# Fitting a nanobody to a helical face of protein adenylyltransferase

How does a binder cover a surface that mixes oily and charged side chains? This site on a protein adenylyltransferase from Eubacteriales offers hydrophobic helical residues bordered by acids and a lysine, and burying a charge without a partner is costly. All structures and outcomes here are computed predictions, not measurements.

Target sequence: MFSKYDVYTTVQSMYCYPDTDVLINKLDIRDKAELKQAEEEFTAVKQMALLQEPIKGRFTKTHLFRIHRFLFEDVYPFAGHIRKEQISKGDTMFYPPDLIDRELERVFKTIHSKKLLAEQDEEKRIQNLSQTMAELNIIHPFREGNGRSTRELIRCMALEYGLHINWGNTDRETLINAAIAAVDDDMAFCDVLRQCIEKKDT

Starting nanobody: QVQLVESGGGLVRTGGSLRLSCAASGSVTFILMAKWYRQAPGLQREWIATILNNGFKFYASSVEGRFTGSRENEETVYLYLNNLEPEDTAVYYCEVFILSTLRYYWGQGTQVTVSS

Computed backbone of the complex, before any changes:
């Protein structure tokens, strides 16, 4: 219930250029709005590639790291690496950096030990996806790009069920509201998942 | 297998211009992203430009305004080098991300030498 860690509002982030809130990047961009636009354009190219051929993996923390690296490697030096500083968003404090690795291991081990991918019931499949998505959301393992990398991993998990997710069927506000609710309810993504799951192959 | 060929380097006087070419060969290829780098003797490789398939272009501050990237077609990109200075002397490389393989490929490099 209580966190023993201080919430850091970053006066100077180790990930930002000195005296700025602009993330250090491989494009030499020093303006926040320009960086946001560049990041969106680069990741859109990479997301299009993933629709063509998803990154294959065994649903481990390494699989998540490979997804994040692929999406962000052309923009950020931290792509594919667990963050080393505390972050928060609104009133949500994410996991302390020194606990991230252990908690990722726990989440992914549960997928295998409880055989979540062998589930045959469609409602339970959606619940498994929502639970995994909610757990990864509160861990927030990266300095930036947690939403996009988590959604891609969940899309890969859904493919194991024969379910095709189109994240274009929802919007940013809906995803943000579900993520906020997911802090206290790991089923909070179920409605978004139902909205985004398209018909199964016949 | 995809092979990447850079060309267009050479010797040019200060203030001159060159057009570098980066062409993917092999079976059907579609360049999603083309990146240009350069490496001067004894220095680390420096990123200088990126051209995305959607038309967006990004430049390092050291070359912005002087260098222009463009896409000729799905398999070929150019880098126009204008107002060259001796400090621009380097081997220039392109790295491309190819849709059909989802992999990065490097060229062998092309030498640019700028004399005073």
């Amino acid at each position: 219930m209580f966190s023993k860690y201080d919430v850091y509002t970053t006066v100077q982030s180790m990930y930002c250029y000195p005296d700025t809130d602009v993330l250090i990047n491989k494009l030499d961009i020093r303006d926040k709005a320009e960086l946001k636009q560049a990041e969106e354009e680069f990741t859109a190219v990479k997301q299009m590639a993933l629709l063509q051929e998803p990154i294959k993996g065994r649903f481990t923390k390494t699989h998540l790291f490979r997804i994040h690296r692929f999406l962000f490697e052309d923009v950020y030096p931290f792509a594919g690496h667990i963050r080393k500083e505390q972050i928060s968003k609104g009133d949500t404090m994410f996991y302390p950096p020194d606990l991230i690795d252990r908690e990722l291991e726990r989440v992914f081990k549960t997928i295998h030990s409880k055989k979540l991918l062998a589930e045959q019931d469609e409602e339970k499949r959606i619940q498994n996806l929502s639970q995994t998505m909610a757990e990864l959301n509160i861990i927030h393992p990266f300095r930036e790009g947690n939403g996009r990398s988590t959604r891609e991993l969940i899309r890969c998990m859904a493919l194991e069920y024969g379910l095709h997710i189109n994240w274009g069927n929802t919007d940013r506000e809906t995803l943000i509201n579900a993520a906020i609710a997911a802090v206290d309810d790991d089923m909070a993504f179920c409605d978004v998942l139902r909205q985004c799951i398209e018909k199964k192959d016949t | 297998q995809v092979q990447l060929v850079e060309s267009g380097g050479g010797l040019v006087r200060t203030g001159g211009s060159l057009r570098l070419s980066c062409a993917a060969s092999g079976s059907v290829t579609f360049i999603l992203m083309a990146k240009w780098y350069r490496q001067a003797p004894g220095l680390q490789r420096e990123w200088i430009a990126t051209i995305l398939n959607n038309g967006f272009k990004f430049y390092a501050s050291s070359v912005e305004g002087r260098f222009t990237g463009s896409r000729e077609n799905e398999e070929t990109v150019y880098l126009y080098l204008n107002n060259l200075e001796p400090e621009d002397t380097a081997v220039y490389y392109c790295e491309v991300f190819i849709l059909s393989t989802l992999r990065y490929y490097w060229g062998q490099g092309t030498q640019v030498t700028v004399s005073s």

Numbering runs sequentially along each chain, not by an antibody scheme. Residues belong to the nanobody unless marked as the target's. Each round mutates the running best and is compared with it.

## Round 1: tyrosine in place of Leu32 and Thr50, tryptophan in place of Asn54

Problem: How do three aromatics in CDR1 and CDR2 fare?

Solution: The variant ranks far lower, with no reliable pose. Originally, Leu32 rests on target Val45, Thr50 rests on target Phe42, and Asn54 hydrogen-bonds to target Glu41. The rings may crowd the interface, but their effects cannot be separated.

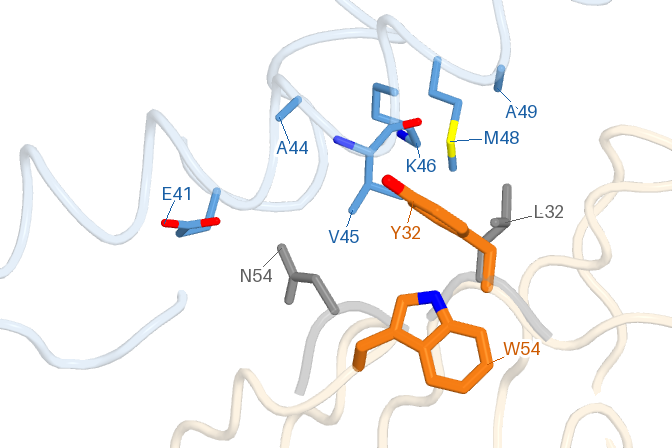
Tyrosine in place of Leu32 and tryptophan in place of Asn54, overlaid on the earlier pose near target Glu41 and Val45, with old side chains gray, new ones orange and target residues blue. Only one of the repeated predictions is pictured each time, with dashes for its possible hydrogen bonds; the text follows the consensus of the predictions, so the two can differ.

## Round 2: asparagine in place of Leu52

Problem: What does an amide do at this CDR2 position?

Solution: It ranks far lower. Leu52 lies against target Glu41 and Phe42, whereas the variant cannot be placed confidently. Asparagine is similar in size, so its polarity probably suits this patch poorly.

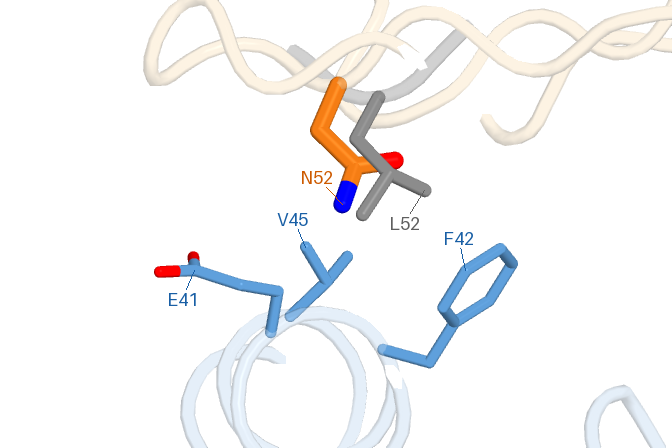
Asparagine in place of Leu52, with target Glu41, Phe42 and Val45.

## Round 3: methionine in place of Leu32, phenylalanine in place of Leu52, leucine in place of Asn54

Problem: What follows from three hydrophobic replacements?

Solution: The design ranks far lower and has no dependable pose. Leucine cannot supply Asn54's hydrogen bond to target Glu41, and the other mutations reshape side chains touching target Val45 and Phe42. Any could contribute.

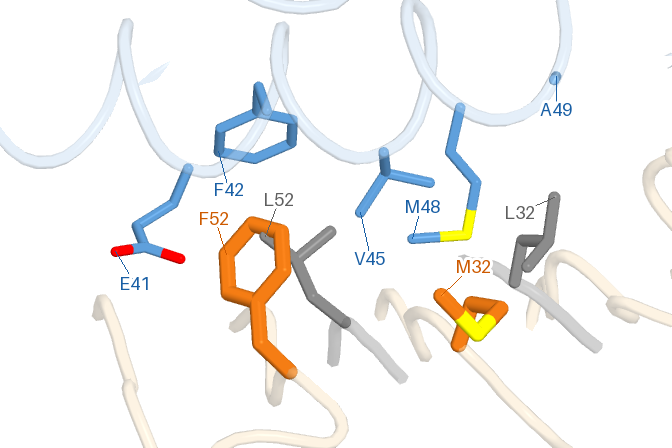
Phenylalanine in place of Leu52 and methionine in place of Leu32, with target Glu41, Phe42 and Val45.

## Round 4: alanine in place of Leu102

Problem: What does trimming this CDR3 side chain do?

Solution: The variant ranks higher and becomes the running best. Leu102 presses on target Ala49 and Glu53; alanine only grazes target Ala49 and Phe70. Leu99 now reaches target Ala49, although Ser61 loses its backbone hydrogen bond to target Asp28. The smaller residue may let CDR3 settle more comfortably.

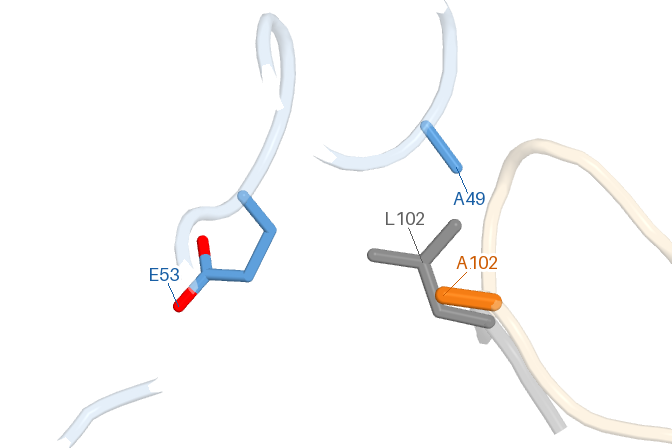
Alanine in place of Leu102, with target Ala49 and Glu53.

## Round 5: alanine in place of Leu52, tyrosine in place of Asn53 and Phe58

Problem: How does redistributing bulk across CDR2 fare?

Solution: It ranks far lower, leaving the pose uncertain. In the running best, Leu52 covers target Glu41, Phe42 and Val45, Asn53 brushes target Val45 and Met48, and Phe58 meets target Ala38 and Phe42. Lost leucine packing is one plausible cause among several.

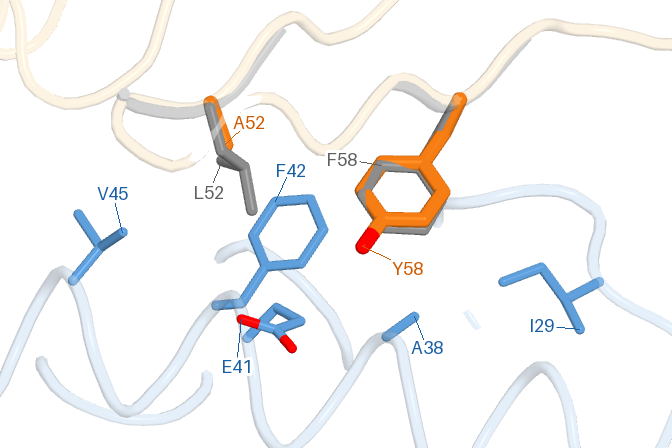
Tyrosine in place of Phe58 and alanine in place of Leu52, overlaid on the earlier pose near target Ala38, Phe42 and Val45.

## Round 6: valine in place of Leu99

Problem: Does one carbon fewer matter here in CDR3?

Solution: Yes, the variant ranks far lower. Leu99 sits against target Ala49 and Gln52, while valine yields no trustworthy pose. Shorter and branched nearer the backbone, it may reach poorly or distort the loop.

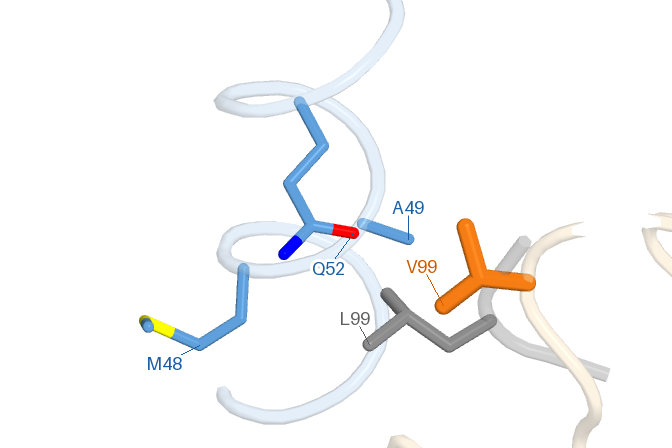
Valine in place of Leu99, with target Met48, Ala49 and Gln52.

## Round 7: phenylalanine in place of Leu52

Problem: How does this CDR2 mutation fare alone?

Solution: It ranks lower. The ring keeps leucine's contacts with target Glu41, Phe42 and Val45, but others shift. Met33 trades target Asp74 for target Val45, and Tyr104 gains packing on target Lys46. Leu99 leaves target Ala49, and Ser61 loses its hydrogen bond to target Asp28. The extra bulk may nudge the whole nanobody.

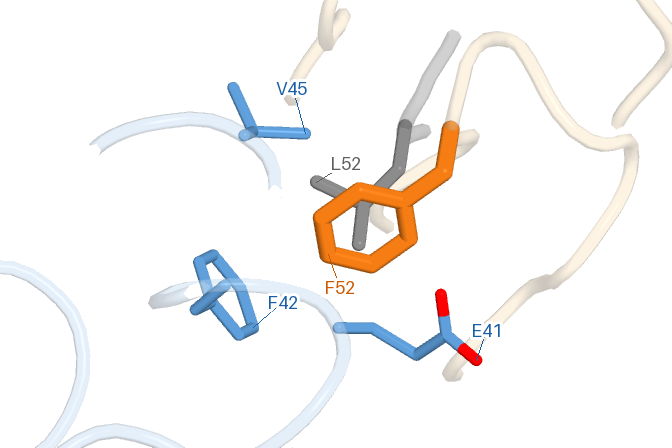
Phenylalanine in place of Leu52, with target Glu41, Phe42 and Val45.

## Round 8: arginine in place of Ser100

Problem: What does a positive charge do here in CDR3?

Solution: The ranking is essentially unchanged, and the running best stays. Both residues merely skim target Gln52, so arginine apparently finds little to grip. Ser61's hydrogen bond to target Asp28 disappears.

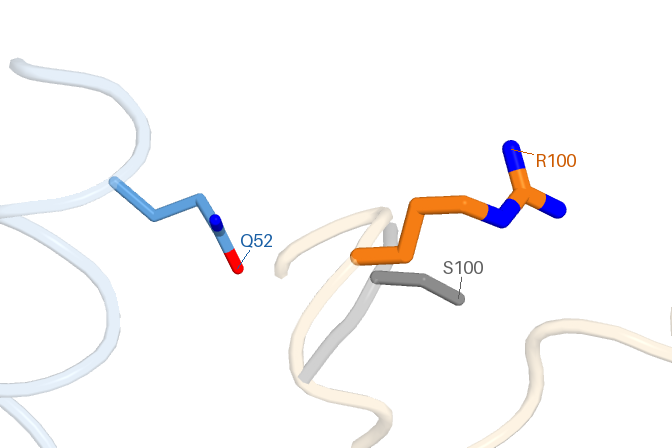
Arginine in place of Ser100, with target Gln52.

## Round 9: arginine in place of Tyr59, valine in place of Leu99, phenylalanine in place of Tyr104

Problem: How does this CDR2 and CDR3 combination fare?

Solution: It ranks far lower, without a credible pose. Tyr59 hardly touches target Leu27, but Tyr104 hydrogen-bonds to target Lys46, Glu73 and Asp74, and phenylalanine lacks its hydroxyl. Still, Val99 alone causes a similar fall, so the hydroxyl's worth remains unresolved.

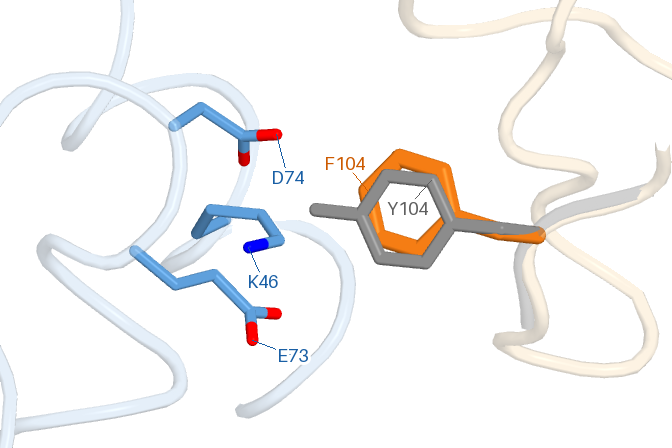
Phenylalanine in place of Tyr104, overlaid on the earlier pose near target Lys46, Glu73 and Asp74.

## Round 10: valine in place of Asn53

Problem: What does a small hydrophobe do here in CDR2?

Solution: Valine ranks higher and is carried forward with Ala102. Like asparagine, it only brushes target Val45 and Met48, and Ser61's hydrogen bond to target Asp28 is lost. The contacts do not explain the gain, though valine may better suit those oily neighbours.

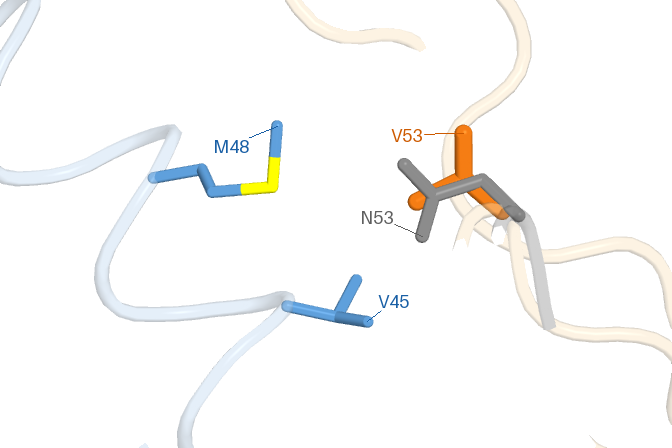
Valine in place of Asn53, with target Val45 and Met48.

## Round 11: histidine in place of Phe58

Problem: Can one ring replace another in CDR2?

Solution: Histidine ranks far lower, with no settled pose. Phe58 lies on target Ala38 and Phe42, a nonpolar surface that a smaller, more polar ring probably covers poorly.

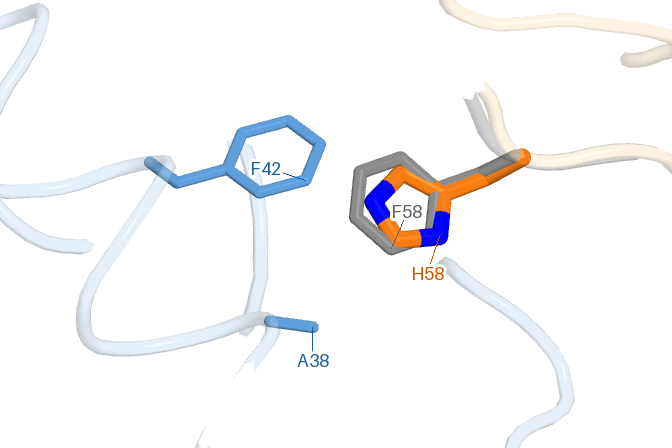
Histidine in place of Phe58, overlaid on the earlier pose near target Ala38 and Phe42.

## Round 12: proline in place of Leu52

Problem: What does constraining the CDR2 backbone do?

Solution: This variant ranks far lower and cannot be positioned reliably. Proline likely gives up leucine's reach across target Glu41, Phe42 and Val45, and may also bend the loop.

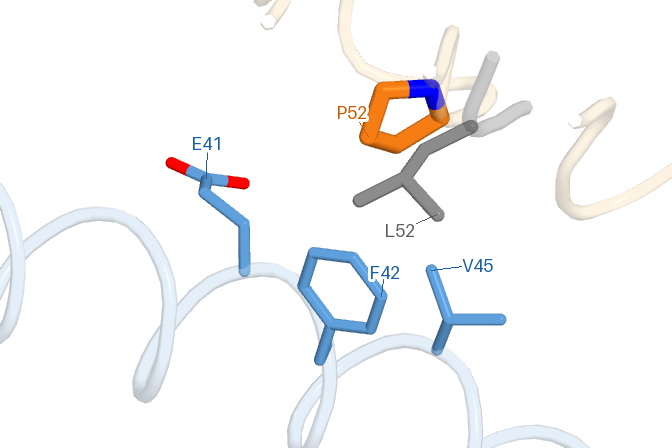
Proline in place of Leu52, with target Glu41, Phe42 and Val45.

## Round 13: phenylalanine in place of Leu52, tryptophan in place of Phe56, aspartate in place of Phe97

Problem: How do larger CDR2 rings fare with a CDR3 acid?

Solution: Together they rank far lower, and no convincing pose emerges. Phe56 normally meets target Gln37 and Glu41, and Phe97 meets target Lys46, Ala49 and Phe70. Burying aspartate there could be costly, but Phe52 already ranks lower alone, and tryptophan's share is unknown.

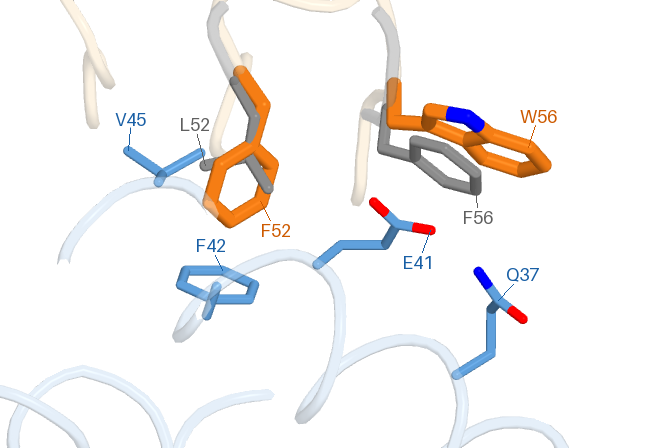
Phenylalanine in place of Leu52 and tryptophan in place of Phe56, overlaid on the earlier pose near target Gln37, Glu41 and Phe42.

## Round 14: isoleucine in place of Leu99

Problem: Are these isomers interchangeable in CDR3?

Solution: No, isoleucine ranks lower. It still touches target Ala49 and Gln52 but loses the backbone hydrogen bond Leu99 now makes to the latter. Like valine, it branches beside the backbone, suggesting that this shape strains the loop.

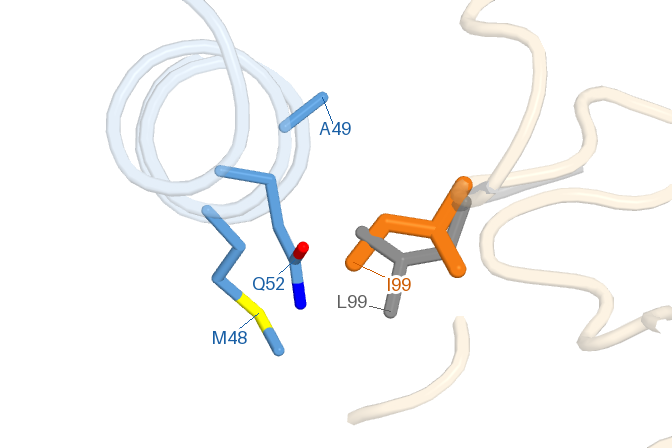
Isoleucine in place of Leu99, with target Met48, Ala49 and Gln52.

## Round 15: serine in place of Thr50, lysine in place of Phe97, histidine in place of Tyr104

Problem: What follows from three more polar side chains?

Solution: The result ranks far lower, its pose undetermined. Serine removes a methyl beside target Phe42, lysine brings like charge toward target Lys46, and histidine may fall short of target Glu73 and Asp74. None is tested alone.

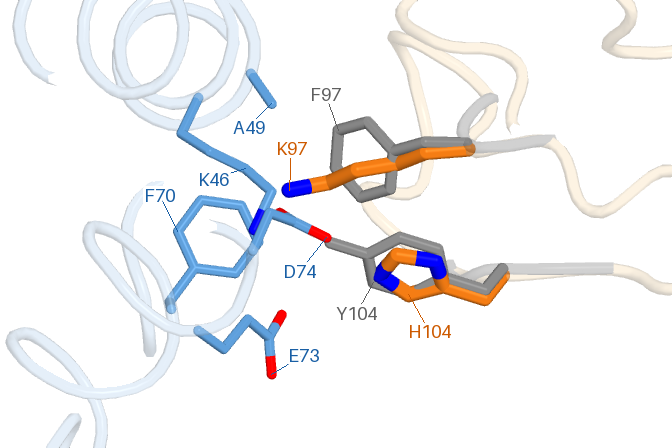
Lysine in place of Phe97 and histidine in place of Tyr104, overlaid on the earlier pose near target Lys46, Phe70 and Asp74.

## Round 16: asparagine in place of Val28, threonine in place of Asn54, leucine in place of Phe97

Problem: How does one mutation in each CDR fare?

Solution: The trio ranks higher and becomes the running best. Position 28 still makes no steady contact, and Thr54 preserves the hydrogen bond to target Glu41. Leu97 keeps target Lys46 and Phe70 but releases target Ala49, which Leu32 and Ala102 now pack against; Ala102 also meets target Glu53. Leu99 loses target Ala49 and its backbone bond to target Gln52, and Tyr104 loses its bond to target Glu73. Repacking may explain the gain, but no single mutation can be credited.

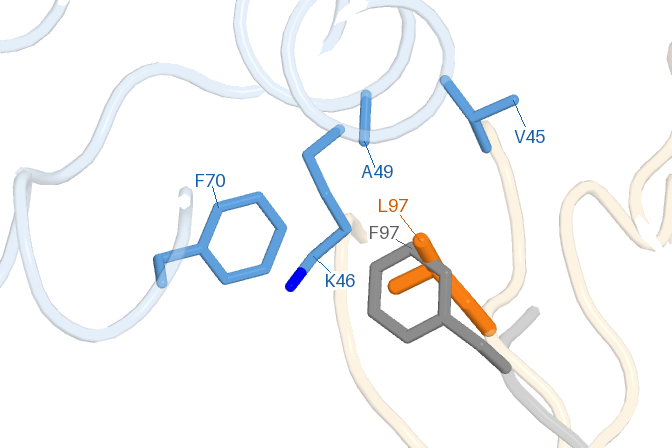
Leucine in place of Phe97, with target Val45, Lys46, Ala49 and Phe70.

## What this target wants

The best design overall carries Asn28, Val53, Thr54, Leu97 and Ala102. It ranks far higher than the start, with a confidently predicted interface.

Final nanobody: QVQLVESGGGLVRTGGSLRLSCAASGSNTFILMAKWYRQAPGLQREWIATILVTGFKFYASSVEGRFTGSRENEETVYLYLNNLEPEDTAVYYCEVLILSTARYYWGQGTQVTVSS

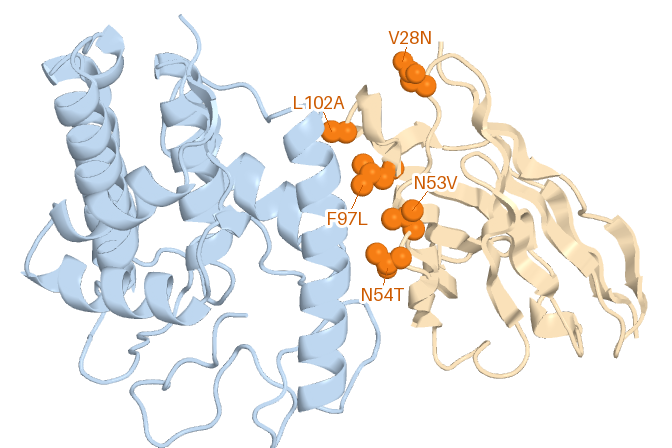
The final complex, with the target pale blue, the nanobody pale orange and side chains that differ from the start as orange spheres.

The predictions favor well-fitted hydrophobes along the target's helical face: Leu52 and Phe58 around target Phe42, and Leu99 against target Gln52. They also favor a small residue at 102 and valine at 53. Leu32, Met33, Trp47, Thr50, Phe56 and Leu97 complete the packing, although none is tested alone.

The favored design meets target charges with polar partners: Thr54 hydrogen-bonds to target Glu41, Tyr104 hydrogen-bonds to target Lys46 and Asp74, and Lys35 forms a salt bridge with target Asp74.

The predictions argue against polar, rigid or larger replacements at 52, histidine at 58, and branching beside the backbone at 99. Charges at 97 are suspect, but appear only alongside other mutations.